Side-chain replacements in a minibinder against an HTH LytTR-type domain-containing protein

The target is an HTH LytTR-type domain-containing protein.

Target sequence: MTQQIRLLDRDGNPCTVNIEDLITIKPTSDGPVFYTKDGMYFYPTTLDELLILFKEIGFERLDRTNLVNLNHVKAFDPKARKVYFEQPWSKDSKFATVSEANMNKVEHLAKEENAKYKAFPRPSLFWKK

Starting minibinder sequence: SEEELEREIERLLRILYRDNRVMMRVARAAAPFLSPRTKRLVKRLLNAVKLIREPPKGFSLRSVIRYLRLFIKRQRRFIRHLERILRNGGR

Backbone model:
Amino acid sequence: MTQQIRLLDRDGNPCTVNIEDLITIKPTSDGPVFYTKDGMYFYPTTLDELLILFKEIGFERLDRTNLVNLNHVKAFDPKARKVYFEQPWSKDSKFATVSEANMNKVEHLAKEENAKYKAFPRPSLFWKK
Amino acid sequence: SEEELEREIERLLRILYRDNRVMMRVARAAAPFLSPRTKRLVKRLLNAVKLIREPPKGFSLRSVIRYLRLFIKRQRRFIRHLERILRNGGR
Repeated sequence: MTQQIRLLDRDGNPCTVNIEDLITIKPTSDGPVFYTKDGMYFYPTTLDELLILFKEIGFERLDRTNLVNLNHVKAFDPKARKVYFEQPWSKDSKFATVSEANMNKVEHLAKEENAKYKAFPRPSLFWKK
Repeated sequence: SEEELEREIERLLRILYRDNRVMMRVARAAAPFLSPRTKRLVKRLLNAVKLIREPPKGFSLRSVIRYLRLFIKRQRRFIRHLERILRNGGR
């Protein structure tokens, strides 16, 4: 079943957007902007408030400047710390940045580097007893 | 219970709608003193409440409640901001 959300267009008028079509949400000086492949939409809230709802459907905060729908991520470049929404990607491809602290949220998407991520330390090595 | 969560959502939606009418009245009074950017934000906030008249579908009721409470807090903060603009610009 397709989930839908009502957002605002640039003129402030209500419109209906399929949640699965949302790729990223980014802050601007006029508030957050919701991006689909073909459009942009508005809802006057904060990224932290949006994450409360959108985390349930696959969004994550990957950097201070984004919420990213992980269902649209096709590639992750761990050296540049960027996720891409197409494969193959080029220098002209759209991307979202990933802070060092958030890399664990997307490292499983680096298929050619799966062996690197299989060697994660067990949690008990980092916790006090 | 689920029934209690649904009643809380209905209560929060009524608060959102009531606060929206307050914001509209204050914004109208403050209009001569508002920047174009502030006028756009007011329009977006007023219209956003129209979108929330029904609970968002596909989300847990607890998440909806948390979202609505934060939205109301921000709504009220913005109303107080408009009231300060009105007091500082009006006589």

All structures and effects on binding described here come from computation, and none has been measured in an experiment.

1. The starting design is the first reference, and Arg74Glu changes its helix 3. Arg74 forms a salt bridge with target Glu49, rests against target Thr45 and hydrogen-bonds to the backbone of target Pro44. The replacement is predicted to impair binding and is dropped. The mutant cannot be placed reliably on the target, but a likely cause is that reversing the charge turns attraction to Glu49 into repulsion.

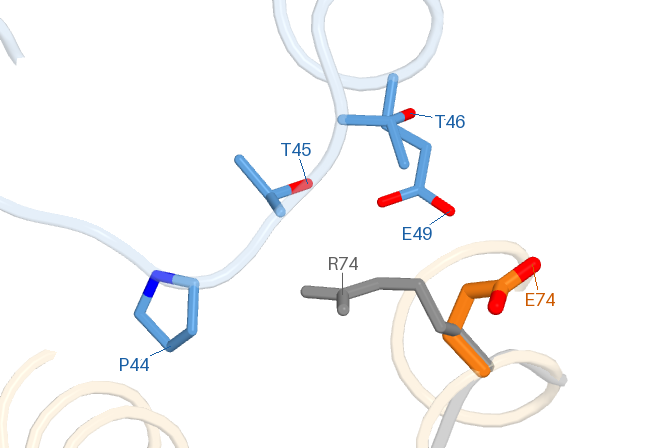
Arg74Glu overlaid on the reference pose, with the old side chain in gray, the new one in orange and target Pro44, Thr45, Thr46 and Glu49 in blue. Dashes in these pictures mark polar contacts in a single prediction; the description keeps to bonds found in a majority of the models.

2. Leu45Tyr replaces a helix 2 leucine that lies against target Pro44. Binding is predicted to improve, and this mutant becomes the reference. Tyr45 keeps the same partner, and aromatic rings often sit well against proline. Nearby, binder Ala48 gains a backbone hydrogen bond to target Tyr43 and binder Lys43 meets target Gly12, while a few other contacts lapse. The benefit may partly reflect a resettling of the helix.

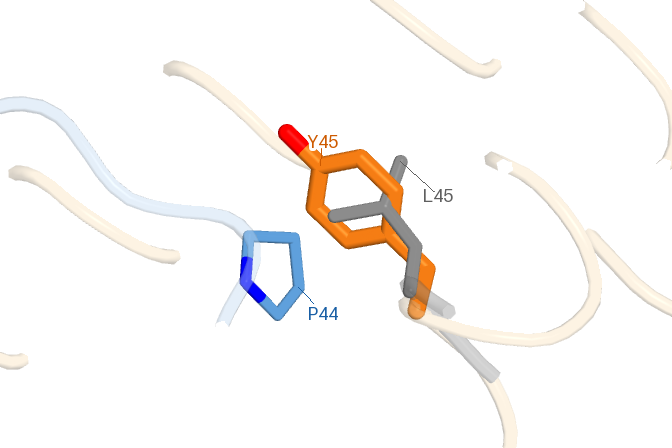
Leu45Tyr beside target Pro44.

3. Leu70Ala shortens a helix 3 side chain that leans on target Glu49. The prediction is a severe impairment of binding, so leucine stays. No dependable bound arrangement emerges. In this reference, helix 3 may need the leucine's bulk to seat itself against the target.

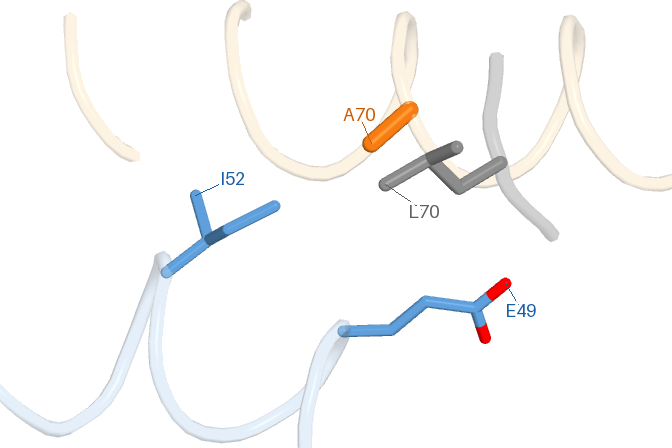
Leu70Ala with target Glu49 and Ile52.

4. Tyr45Phe removes the hydroxyl from the binder ring that covers target Pro44. This is predicted to impair binding, and tyrosine is retained. Phe45 still touches the proline, but hydrogen bonds from binder Lys57 to target Gln3 and from binder Tyr67 to target Thr45 disappear. The hydroxyl seems to matter, although it has no direct bond to the target in the reference to explain why.

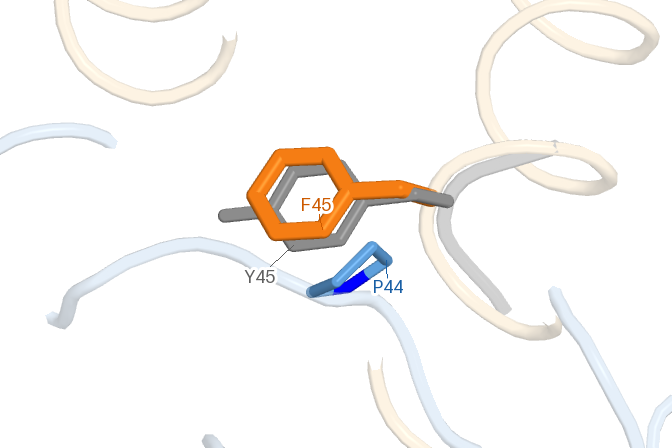
Tyr45Phe next to target Pro44.

5. Arg66Asp alters a helix 3 residue that lies across target Ile52. The mutant is predicted to bind less well and is set aside. Asp66 only grazes the isoleucine, probably because it lacks arginine's long aliphatic stem. Its negative charge may also be unwelcome near a target helix that carries Glu49 and Glu56.

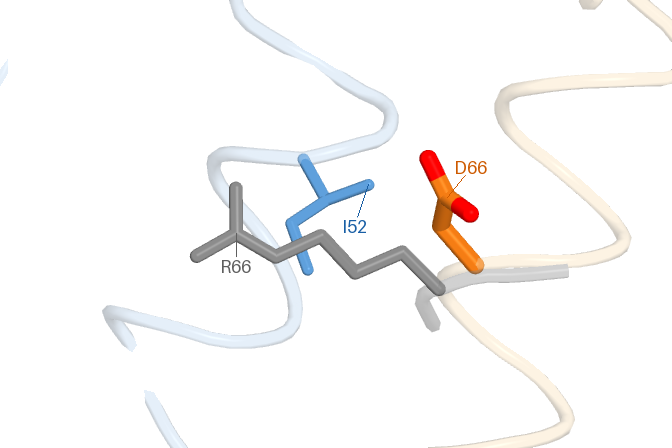
Arg66Asp with target Ile52.

6. Leu51Thr puts a smaller, polar residue in helix 2, where leucine contacts target Arg6, Leu7 and Pro14. It is predicted to improve binding greatly and joins Tyr45 in the reference. Thr51 still touches Arg6 and Pro14 and adds a hydrogen bond to target Tyr43, while binder Asn47 now reaches Pro14 too. Threonine plausibly suits this partly polar patch because it offers both a methyl group for packing and a hydroxyl for bonding.

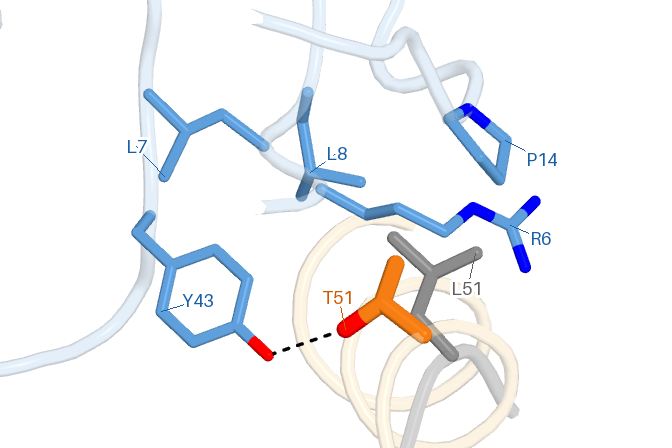
Leu51Thr among target Arg6, Leu7, Leu8, Pro14 and Tyr43.

7. Lys43Ser changes a helix 2 lysine that hydrogen-bonds to the backbone of target Asp11 and rests on target Gly12. Predicted binding is strongly impaired, and the reference keeps lysine. Ser43 makes no lasting contact, and the salt bridge from binder Arg44 to target Asp30 is also lost, although binder Arg37 gains one. Serine is probably too short to reach the target loop.

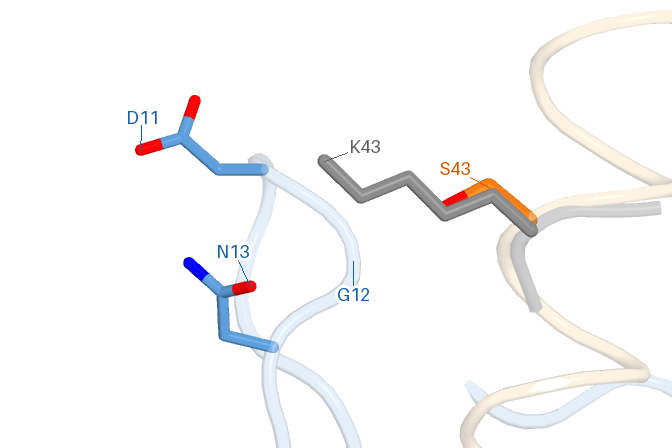
Lys43Ser with target Asp11, Gly12 and Asn13.

8. Asn47His + Lys57Leu + Phe59Met spans helix 2 and the following loop. Asn47 bonds to the backbone of target Gly12 and touches target Pro14, the Lys57 backbone bonds to target Gln3, and Phe59 nestles among target Ile19, Leu53, Phe54 and Ile57. Together the replacements are predicted to impair binding severely, and none is kept. The mutant's placement is uncertain. Losing the ring from that hydrophobic cluster is a plausible cause, but the three effects cannot be separated.

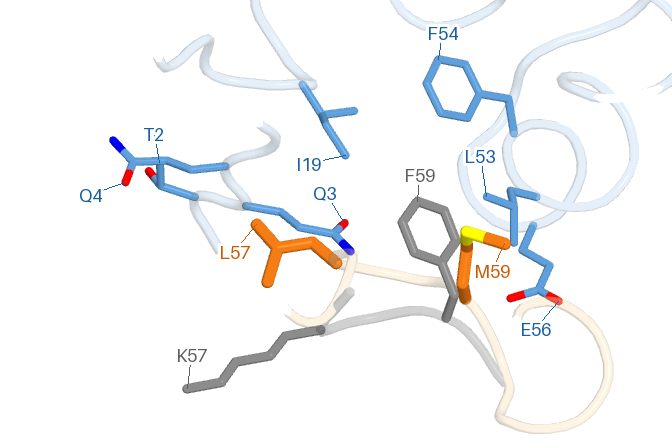
Phe59Met and Lys57Leu overlaid on the reference pose, with target residues including Gln3, Ile19, Leu53 and Phe54.

9. Tyr67Phe takes the hydroxyl off a helix 3 residue that hydrogen-bonds to target Thr45 and lies against target Glu49 and Leu53. Predicted binding is essentially unchanged, so the reference stands. Phe67 contacts all three residues without the hydrogen bond, and binder Phe71 also reaches Thr45. This suggests that the ring does most of the work here.

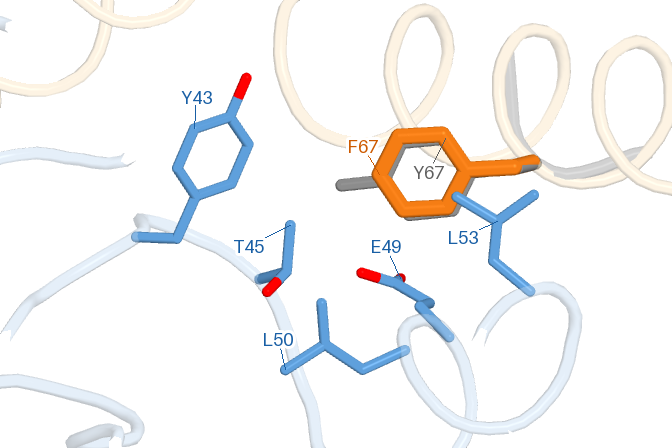
Tyr67Phe with target Tyr43, Thr45, Glu49, Leu50 and Leu53.

10. Arg37Ser shortens a helix 2 residue that hydrogen-bonds to the backbone of target Ser29. The replacement makes little difference to predicted binding and is not adopted. Ser37 has no stable partner on the target, and the other contacts hold. The lost bond presumably contributes little, as is common when water can take a polar partner's place.

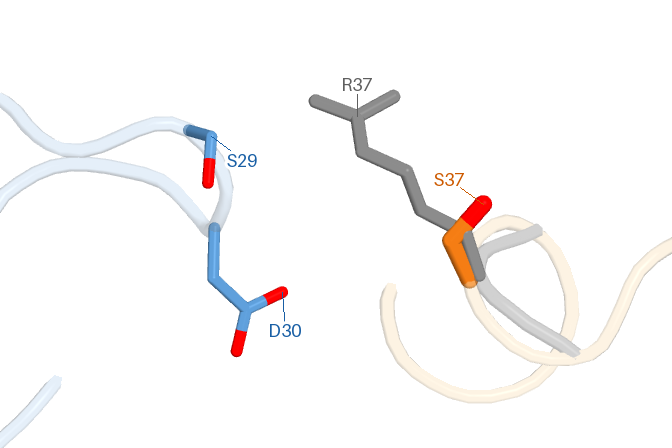
Arg37Ser with target Ser29 and Asp30.

11. Tyr67Gln puts a flexible amide in place of the binder tyrosine that contacts target Thr45, Glu49 and Leu53. A large impairment of binding is predicted, and the mutant is discarded. Modelling yields no trustworthy complex. Glutamine can form hydrogen bonds, but it probably cannot supply the broad nonpolar face that tyrosine and phenylalanine share.

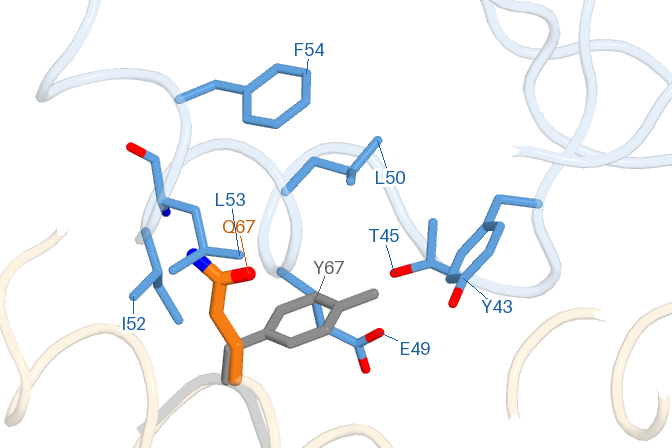
Tyr67Gln overlaid on the reference pose, with target residues including Thr45, Glu49, Leu50 and Leu53.

12. Lys57Thr changes a binder loop residue whose backbone hydrogen-bonds to target Gln3. Binding is predicted to stay about the same, and lysine remains. Thr57 makes the same bond. A contact made through the main chain can survive a change of side chain, which likely explains the tolerance.

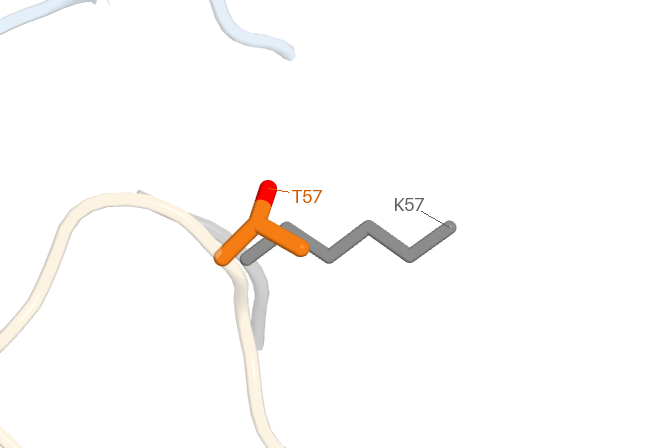
Lys57Thr, with no target residue near enough to be drawn.

13. Ala48Tyr introduces a large ring in helix 2, where alanine sits against target Tyr43 and Pro44 and bonds to Tyr43 through its backbone. This replacement is predicted to impair binding sharply and is rejected. Tyr48 touches both residues, but the hydrogen bond is gone. Binder Arg44 also loses its salt bridge to target Asp30 and its contact with Pro44. The ring probably props apart surfaces that alanine allows to meet closely.

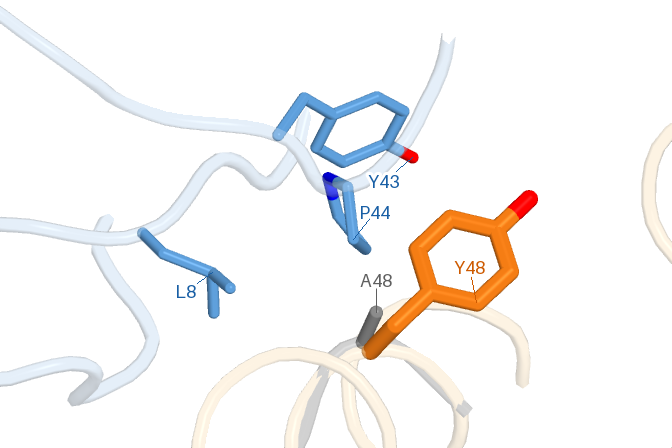
Ala48Tyr with target Leu8, Tyr43 and Pro44.

14. Tyr67Lys places a positive charge where the binder's ring meets target Glu49 and Leu53 and its hydroxyl bonds to target Thr45. Binding is predicted to be much impaired, leaving the reference as it is. The new contacts cannot be assigned with confidence. Although lysine could in principle pair with Glu49, that apparently does not make up for losing a flat hydrophobic ring.

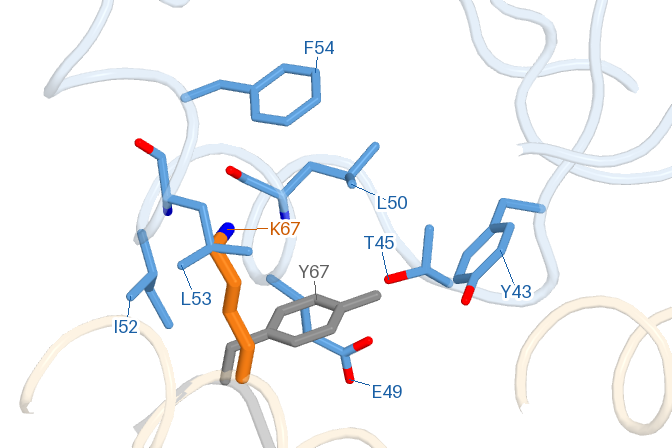
Tyr67Lys overlaid on the reference pose, with target residues including Thr45, Glu49, Leu50 and Leu53.

15. Leu41Phe + Phe71Ser + Arg74Met alters helices 2 and 3. Leu41 just brushes target Pro44, Phe71 rests against it, and Arg74 touches target Thr46 while pairing with target Glu49. The combination is predicted to impair binding heavily and is not carried forward. It has no well-defined position on the target. The lost salt bridge, the lost ring at binder position 71 and crowding at position 41 could each contribute.

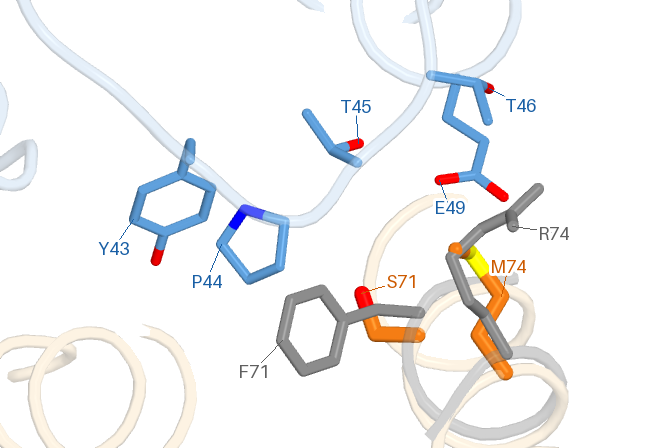
Arg74Met and Phe71Ser overlaid on the reference pose, with target Tyr43, Pro44, Thr45, Thr46 and Glu49.

16. Ile52Leu + Gly58Val + Tyr67Phe changes the binder loop and both flanking helices. Binder Ile52 only skims target Tyr43, Gly58 hardly reaches target Gln3 and Glu56, and Tyr67 contacts target Thr45, Glu49 and Leu53. The set is predicted to improve binding, and all three enter the reference. Leu52 remains marginal, Val58 meets target Ile57, and Phe67 adds target Leu50 to its partners. Binder Pro56 also settles against target Ile5. Wider hydrophobic contact is a likely reason. Since Tyr67Phe alone is neutral, the gain seems to need at least one of the other replacements.

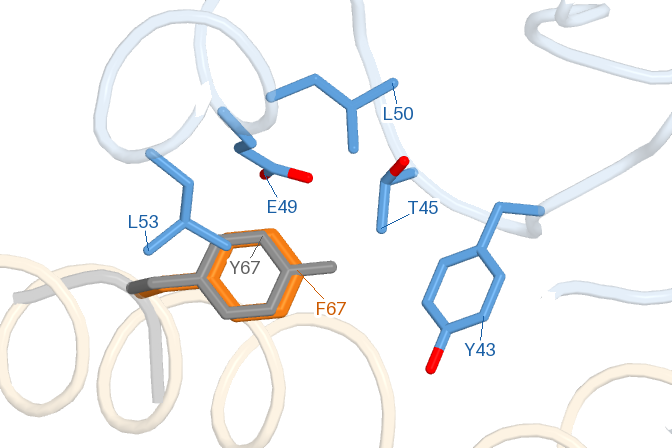
Tyr67Phe in the triple mutant, with target Tyr43, Thr45, Glu49, Leu50 and Leu53.

17. Leu70Ala is now made in this reference, where the leucine still leans on target Glu49. Predicted binding hardly moves, and leucine is kept. Ala70 makes only glancing contact with Glu49, while binder Tyr45 gains a hydrogen bond to the backbone of target Pro44 and binder Phe71 loses touch with that proline. The contrast with mutant 3 suggests that the replacements adopted since then make the interface less dependent on Leu70.

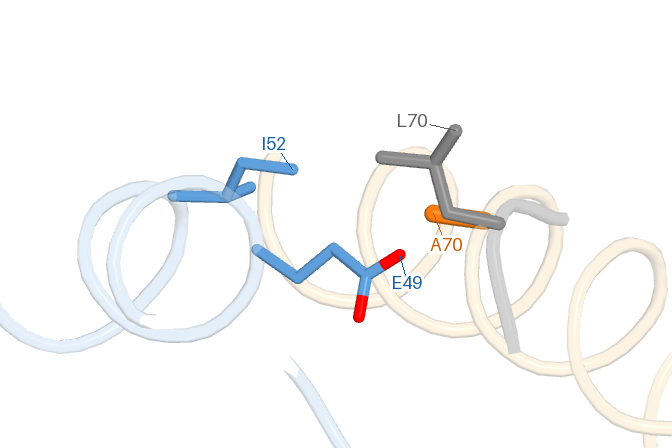
Leu70Ala beside target Glu49 and Ile52.

18. Phe67Trp enlarges the binder ring that sits among target Thr45, Glu49, Leu50 and Leu53. The replacement is predicted to impair binding greatly, so phenylalanine stays. Trp67 has no consistent contact with the target, and binder Val58 loses its hold on target Ile57. The double ring is probably too large for a site that accepts a single one.

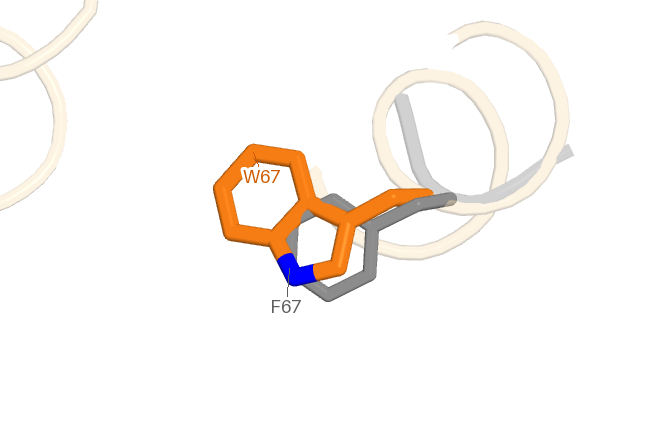
Phe67Trp with the reference binder overlaid on the mutant's pose and no target residue near enough to be drawn.

The best design overall is mutant 16, which carries Leu45Tyr + Leu51Thr + Ile52Leu + Gly58Val + Tyr67Phe and is predicted to bind far better than the starting design.

Final sequence: SEEELEREIERLLRILYRDNRVMMRVARAAAPFLSPRTKRLVKRYLNAVKTLREPPKVFSLRSVIRFLRLFIKRQRRFIRHLERILRNGGR

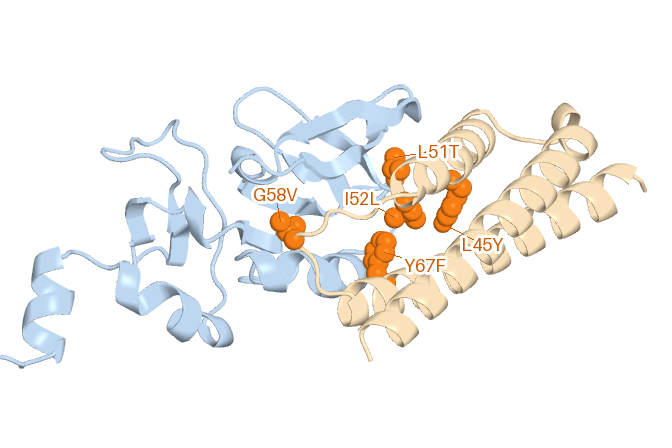
The whole final complex, with the target in pale blue, the binder in pale orange and the side chains that differ from the start as orange spheres.

Along binder helix 2, the predictions favor a long lysine at position 43 to reach the target loop around Asp11, and tyrosine at 45 against target Pro44. Two small residues face target Tyr43: alanine at 48 allows a close approach, and threonine at 51 supplies a hydrogen bond. Binder Arg44 and Asn47 also contact the target, though neither is tested alone.

In the binder loop and helix 3, the predictions favor hydrophobic cover for target Leu50, Leu53, Phe54 and Ile57. Binder position 67 needs a single aromatic ring, either phenylalanine or tyrosine. Val58 and Phe59 extend that cover, with evidence only from combined replacements. Arginine is preferred to the acidic residues tried at binder positions 66 and 74, where it lies on target Ile52 and pairs with target Glu49, respectively.

The changes to avoid, according to the predictions, are those charge reversals, a short side chain at binder position 43, bulk at 48, and a flexible polar or oversized residue at 67. Positions 37 and 57 tolerate the small polar residues tried, whereas leucine remains the safer choice at 70, because the cost of trimming it depends on the rest of the binder.